Client: What surface does my nanobody cover on the CARD domain-containing protein from Mastacembelus armatus?

The target: MYVFLILTDQTSWAQFVQDVSEQVLNQLLDSLLQQGVINQEEMESARAETRADRARAVIDTVRRKGTEASSVLIDSLCQLDPHVFQNLGPDVK

The starting nanobody: QVQLQESGGGLVQAGGSLRLSCAASGSIPSPSVSGWYRQAPGKEREFVATITRGGTINYADSVKGRFTISRDNAKNTVYLQMNSLKPEDTAVYYCAVLVIDSALGNAPLYYWGQGTQVTVSS

A model of the two together, with the target as the first chain:
């Protein structure tokens, strides 16, 4: 398993895992299933987890499927929660 | 390491327009999210706009209807068209992109620009 956080201090999936609501996460799963990014077994496996573990499972599953699948995840998140990337700008002093 | 470079800032009278551009100084993967942020002196950084590779666009309420984000996929360049500028829009504008880096197990990686000054005089 690759470390979710990358070598920069600019962005990580860890903040998404902490902040995503149950409602947005379930809508995300439905959207990813409908778009064919995840299959039914992956959906059911994710839904069996607690919210935080479900968020991690979704990210890990999609990352293993490649860059295009990961970009679809990001696009779906932006549609479902317009605020998800609003705190990702530069930390300027 | 790759750096983003903003251009197109400057001094403009209220009601005027500017078009900001953001380009990478090197080769990066096609961004999954591209965005603009701004910071005025003594204020916190403020979200302005984002566009995803899939075409989903979001704006801060303070700029809706006046600013337009767009992307030229062939040039891997993101733009911010700013119309009906107000003195309150005065800030340093930064672009940022989020890329999925296959060399890091498809982990997200953020790149930031150095910023470009926009000054709107009344």

Consultant: It covers a helical face, from target Arg63 to Gln79, and loops on either side, including a hydrophobic patch at Phe85 and Leu88. Numbering is sequential along each chain. All the structures and outcomes here are computed, not measured.

Client: In the first round, where do Arg53 to Thr, Ser102 to Ile, Gly105 to Ala and Pro108 to Lys land relative to the starting design?

Consultant: Below it, as predicted. The pose shifts, and Ile102 and Ala105 pack against target Trp13 while Lys108 leaves it for Thr8. In CDR2, Thr53 loses the arginine's salt bridge to target Glu68 and hydrogen bond to Ser71, which may outweigh the new packing.

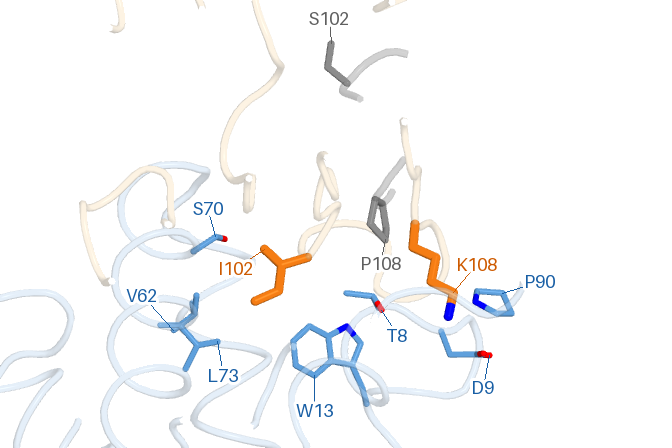
Pro108 to Lys and Ser102 to Ile, overlaid near target Thr8, Trp13 and Leu73, with old side chains gray, new ones orange and target residues blue. Throughout, dashed lines are the polar contacts of just the one model drawn; only those that persist from model to model count as bonds in the text.

Client: Suppose we introduce Arg53 to Gln, Gly54 to Tyr, Thr56 to His and Asn106 to Asp. What happens to binding?

Consultant: Predicted binding decreases sharply. No reliable pose emerges, so the contacts cannot identify a cause. Among the bonds at stake are Thr56's to target Asp75 and Gln79, and Asn106's to the backbone of target Arg63.

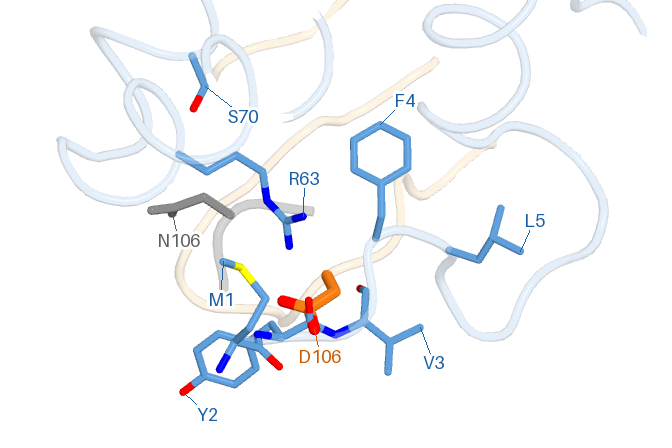
Asn106 to Asp, overlaid near target Arg63 and Ser70.

Client: Does Ser32 to Lys alone improve affinity?

Consultant: No, predicted affinity drops. This CDR1 serine hydrogen-bonds to target Ser71 and packs against Ile74. Lysine touches both but loses the bond, suggesting that a short polar side chain fits better so close to the helix.

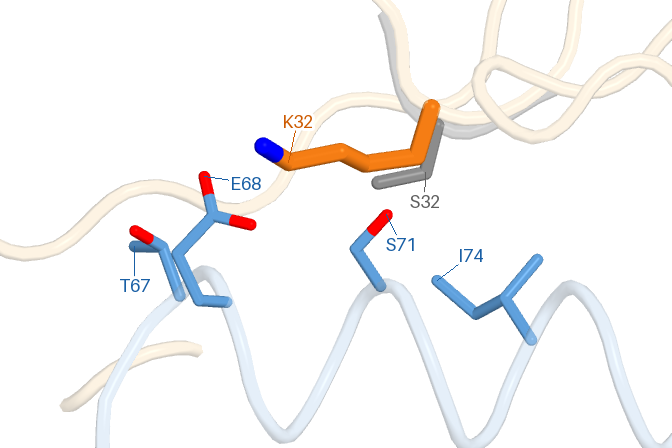
Ser32 to Lys beside target Ser71 and Ile74.

Client: Where does its neighbor, Val33 to Leu, land?

Consultant: Above the starting design in the predictions, so it becomes the working design. Valine packs only against target Phe85, while the longer leucine also reaches Ile74, probably filling the hydrophobic space between them. Binder Asn58 also gains a hydrogen bond to the backbone of target Cys78.

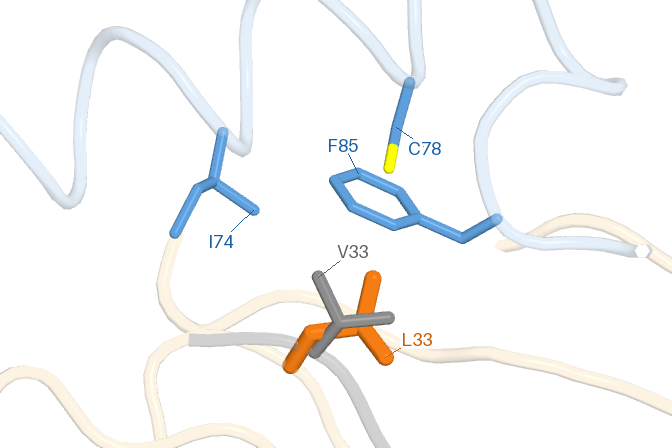
Val33 to Leu among target Ile74, Cys78 and Phe85.

Client: What happens to binding with Thr52 to Arg, Arg53 to Leu, Asn58 to Val and Asn106 to Asp?

Consultant: It is predicted to fall steeply, and no pose can be trusted. All four original side chains made polar contacts, including Thr52's hydrogen bond to target Asp75. Any of these mutations could be responsible.

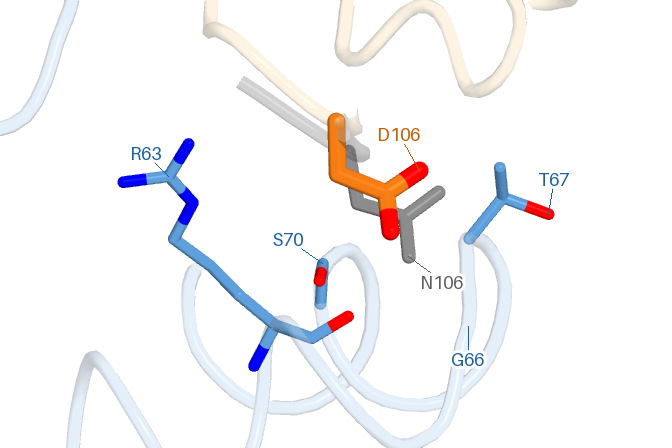
Asn106 to Asp, overlaid near target Arg63, Gly66 and Thr67.

Client: Do Thr56 to Ile, Ile100 to Gln and Leu109 to Phe improve affinity?

Consultant: No, computed affinity drops. Ile56 still packs against target Cys78 and Gln79 but has no hydroxyl for bonding to Asp75 and Gln79. In CDR3, Gln100 trades packing on target Thr67, Ser70 and Ile74 for a hydrogen bond to Ser70, and Phe109 moves from Leu7 to Thr11. The first two look like poor trades.

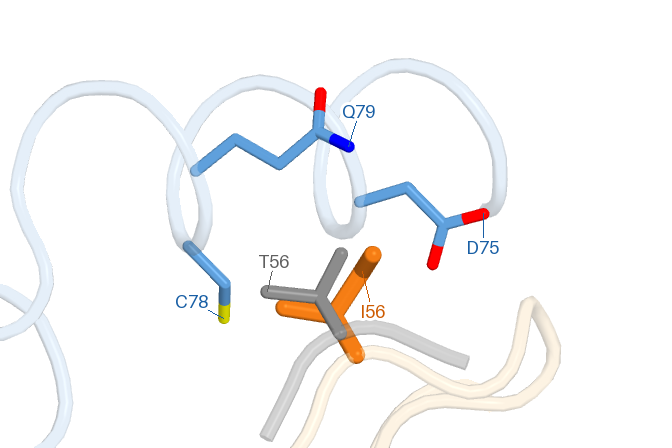
Thr56 to Ile beside target Asp75, Cys78 and Gln79.

Client: Where do Arg53 to Trp, Asn106 to His and Ala107 to Tyr land against the working design?

Consultant: Below it, by prediction. Tyr107 gains a hydrogen bond to target Arg63, but His106 loses the one to that residue's backbone. Trp53 only grazes target Glu68 and Ser71, so its bulk apparently cannot replace arginine's charge and bonding.

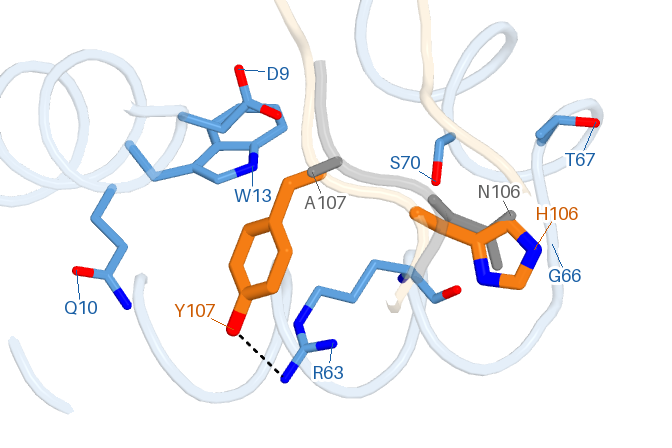
Asn106 to His and Ala107 to Tyr near target Arg63, Gly66 and Thr67.

Client: Suppose we introduce Gly54 to Leu, Leu104 to Thr, Pro108 to Leu and Tyr110 to Ser. What happens?

Consultant: Predicted binding increases, and all four join the working design. Leu54 packs against target Val72 and Asp75, where glycine offered almost nothing. Leu108 loses a backbone bond to target Thr8 but covers Ser12 as well as Trp13. Ser110 gives up tyrosine's hold on target Ile6 and Leu88, though binder Leu98 now reaches Leu88. Position 104 still only brushes target Arg63. The added leucine packing plausibly helps, but no mutation is isolated.

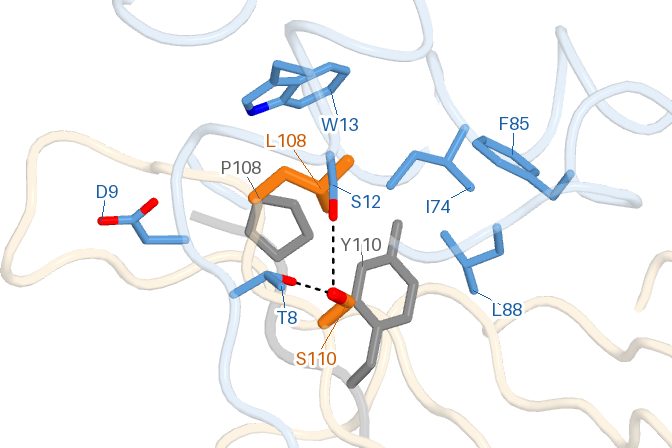
Tyr110 to Ser and Pro108 to Leu near target Ser12, Trp13 and Leu88.

Client: Is affinity better with Asn58 to Tyr, Ile100 to Gln and Thr104 to Glu?

Consultant: No, it is expected to drop. The pose shifts, and Tyr58 keeps target Pro82 but loses the bond to Cys78's backbone. Gln100 again swaps packing for a bond to target Ser70, and Glu104 finds no lasting partner. Both glutamine results suggest that position 100 prefers a hydrophobic side chain.

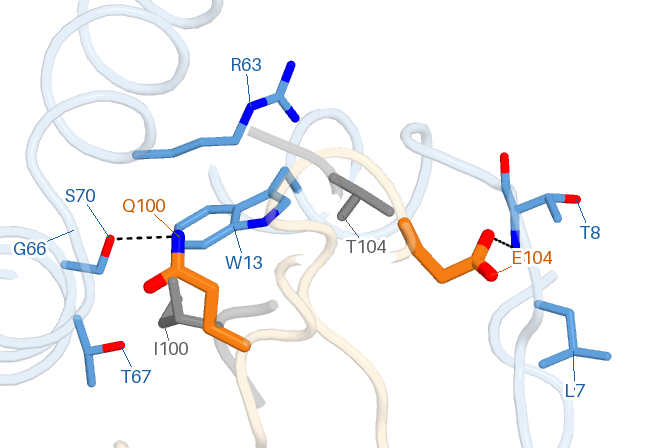
Ile100 to Gln and Thr104 to Glu near target Arg63, Thr67 and Ser70.

Client: Where do Gly55 to Glu, Asn106 to Glu and Leu108 to Arg land?

Consultant: Far below the working design in the predictions. The pose moves, Glu106 abandons target Arg63 for Ser12, and Arg108 loses leucine's packing on Ser12 and Trp13. Glu55 remains at the fringe of target Asp75, where like charges may repel.

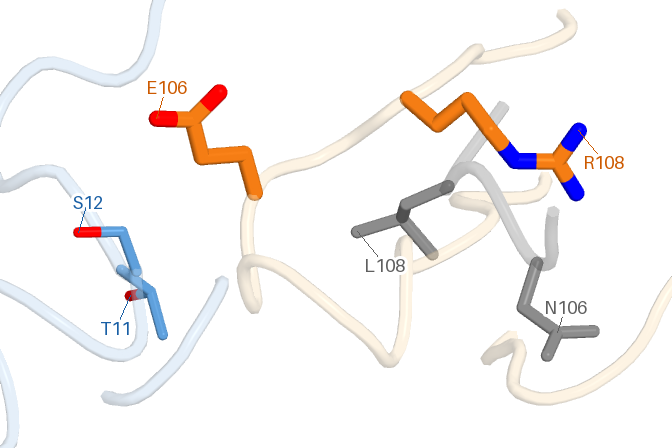
Asn106 to Glu and Leu108 to Arg, overlaid near target Thr11 and Ser12.

Client: What happens to binding with Leu33 to Phe, Asn58 to Tyr and Leu108 to Arg?

Consultant: Modelled binding decreases greatly, and the nanobody takes a different pose. Phe33 adds target Cys78 to its contacts, but Tyr58 loses its bond there and moves to Phe85. Arg108 again holds nothing steadily, hinting that a positive charge suits this spot poorly.

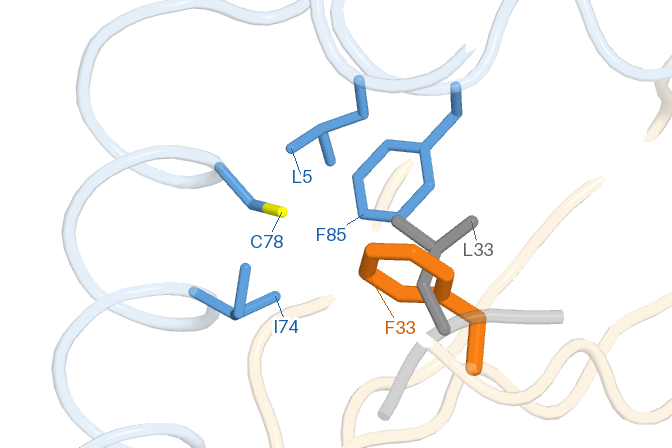
Leu33 to Phe among target Ile74, Cys78 and Phe85.

Client: Would Ser32 to Asn, Thr52 to Arg and Ala107 to Gln raise affinity?

Consultant: No, predicted affinity plunges, with no dependable pose to explain it. Arginine might seem a natural partner for target Asp75, but Thr52 already fits against Asp75 and Cys78. A long side chain may lack room, although neither Arg52 variant tests that alone.

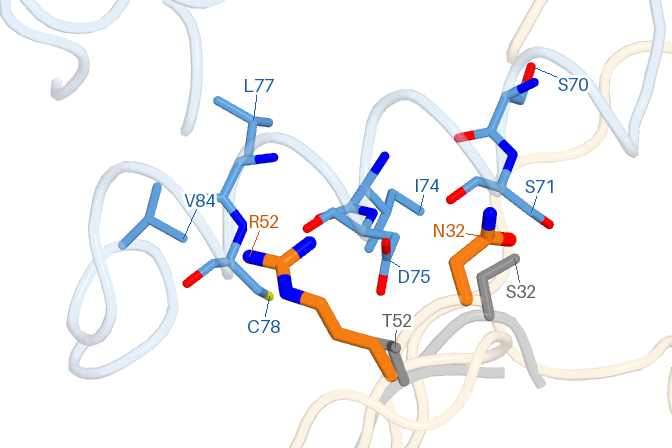
Thr52 to Arg and Ser32 to Asn, overlaid near target Ser71, Asp75 and Cys78.

Client: Where do Leu98 to Tyr, Ser102 to Tyr and Tyr111 to Trp land?

Consultant: Far below the working design, as computed. Tyr102 gains hydrogen bonds to the backbone of target Gly66 and Thr67, but the pose shifts. Tyr98 loses leucine's packing on target Phe85 and Leu88, and Trp111 lets go of Leu5. Gains at the edge apparently cannot make up for a loosened hydrophobic center.

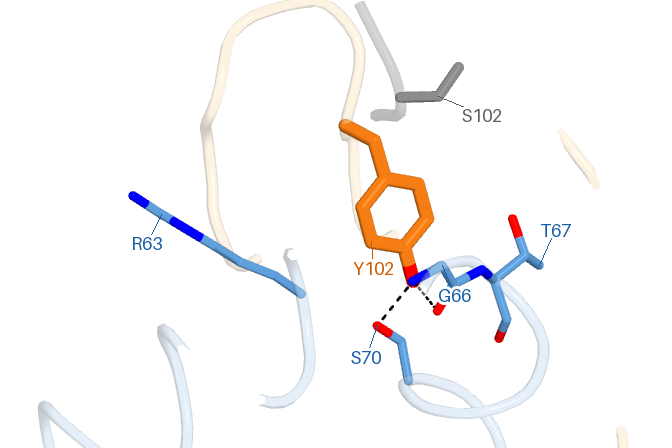
Ser102 to Tyr beside target Gly66, Thr67 and Ser70.

Client: Suppose we introduce Ser30 to Arg, Asn106 to Gln and Leu109 to Ser. What does binding do?

Consultant: It is predicted to increase, and all three are carried forward. The pose shifts, and Gln106 leaves target Arg63 to skim the stretch from Asp9 to Trp13. Ser109 loses packing on target Thr8, and Arg30 just brushes Thr67. These light contacts don't explain the gain. It may arise elsewhere: binder Arg53 and Leu54 now pack on target Ser71, which Ser32 releases, and binder Ile100 exchanges target Thr67 for Trp13.

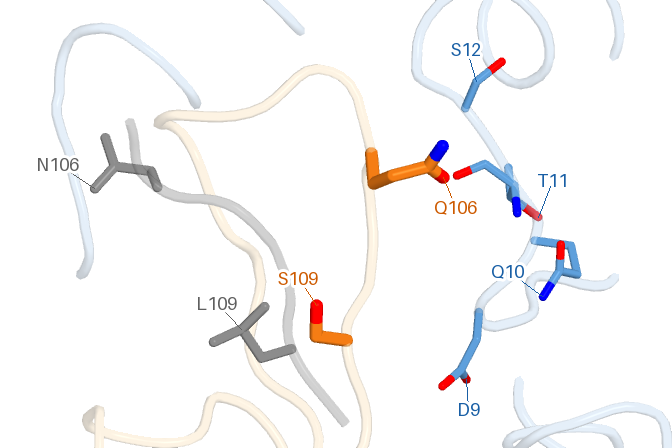
Asn106 to Gln and Leu109 to Ser, overlaid near target Asp9, Gln10, Thr11 and Ser12.

Client: Do Leu54 to Phe, Thr56 to Asn, Leu98 to Met and Thr104 to Trp improve affinity?

Consultant: No, expected affinity drops heavily. Phe54 keeps leucine's partners, but Asn56 retains only a bond to target Asp75, losing Cys78 and Gln79. Trp104 leaves target Arg63 for Ile6. As the pose shifts, Met98 and binder Leu33 and Ile100 all lose target Ile74, which probably weakens the hydrophobic core.

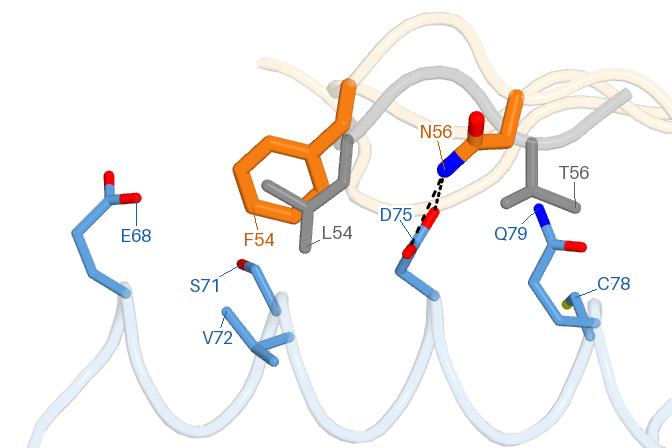
Leu54 to Phe and Thr56 to Asn near target Val72, Asp75 and Gln79.

Client: Where does Gln106 to Ser land on its own?

Consultant: Far below the working design in the predictions. Serine packs against target Arg63 instead of skimming Asp9 to Trp13, and the pose shifts. Binder Ser32 regains its bond to target Ser71 but loses Ile74, and binder Arg45 loses its bond to the backbone of target Leu88. Glutamine thus matters more than its light contacts suggest, perhaps by setting how CDR3 lies.

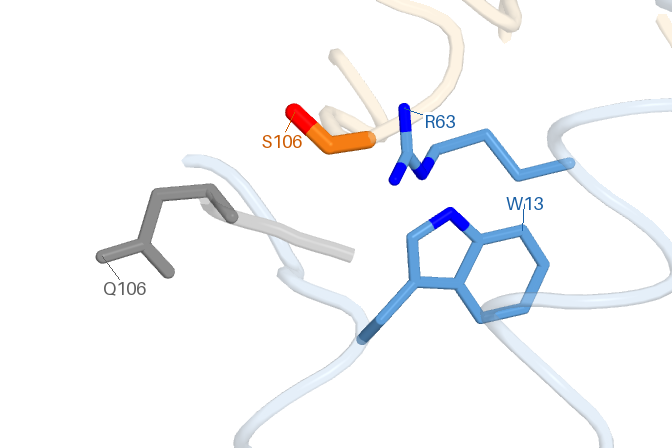
Gln106 to Ser, overlaid near target Trp13 and Arg63.

Client: Which design comes out best overall?

Consultant: The one combining Ser30 to Arg, Val33 to Leu, Gly54 to Leu, Leu104 to Thr, Asn106 to Gln, Pro108 to Leu, Leu109 to Ser and Tyr110 to Ser. It is predicted to be far better than the start, with moderate confidence in its interface.

Its sequence: QVQLQESGGGLVQAGGSLRLSCAASGSIPRPSLSGWYRQAPGKEREFVATITRLGTINYADSVKGRFTISRDNAKNTVYLQMNSLKPEDTAVYYCAVLVIDSATGQALSSYWGQGTQVTVSS

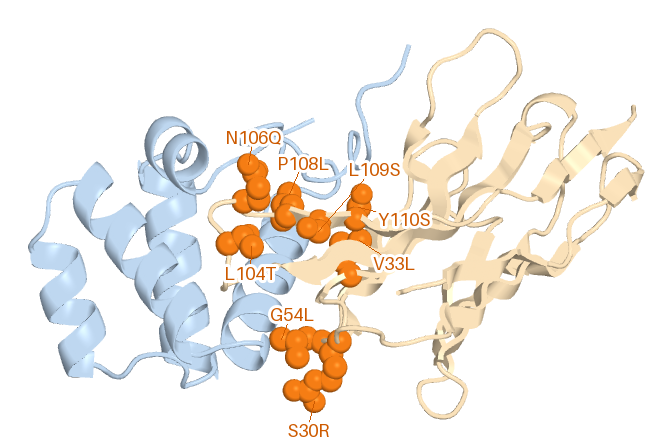
The whole final complex, with the target pale blue, the binder pale orange and the mutated side chains as orange spheres.

Client: So what does this target want from a binder?

Consultant: The predictions favor aliphatic side chains at binder positions 33, 98, 100 and 108, together covering target Trp13, Ile74, Phe85 and Leu88, and leucine at 54 against target Val72. Framework residues Tyr37, Arg45, Phe47 and Trp112 hold the target loop around Phe85 to Pro90.

Along the helix, they favor small hydroxyl-bearing residues at binder 32, 52 and 56, with the two threonines bonding to target Asp75. They also favor Arg53 at target Ser71, Asn58 at the backbone of target Cys78, and glutamine at binder 106.

The clearest things to avoid are lysine at binder 32 and serine at 106, each tested alone. Replacing Arg53 or Thr56 also fares poorly, as do arginine at 52, tyrosine at 58, glutamine at 100, acids at 106 and positive charges at 108, though those mutations always came with others.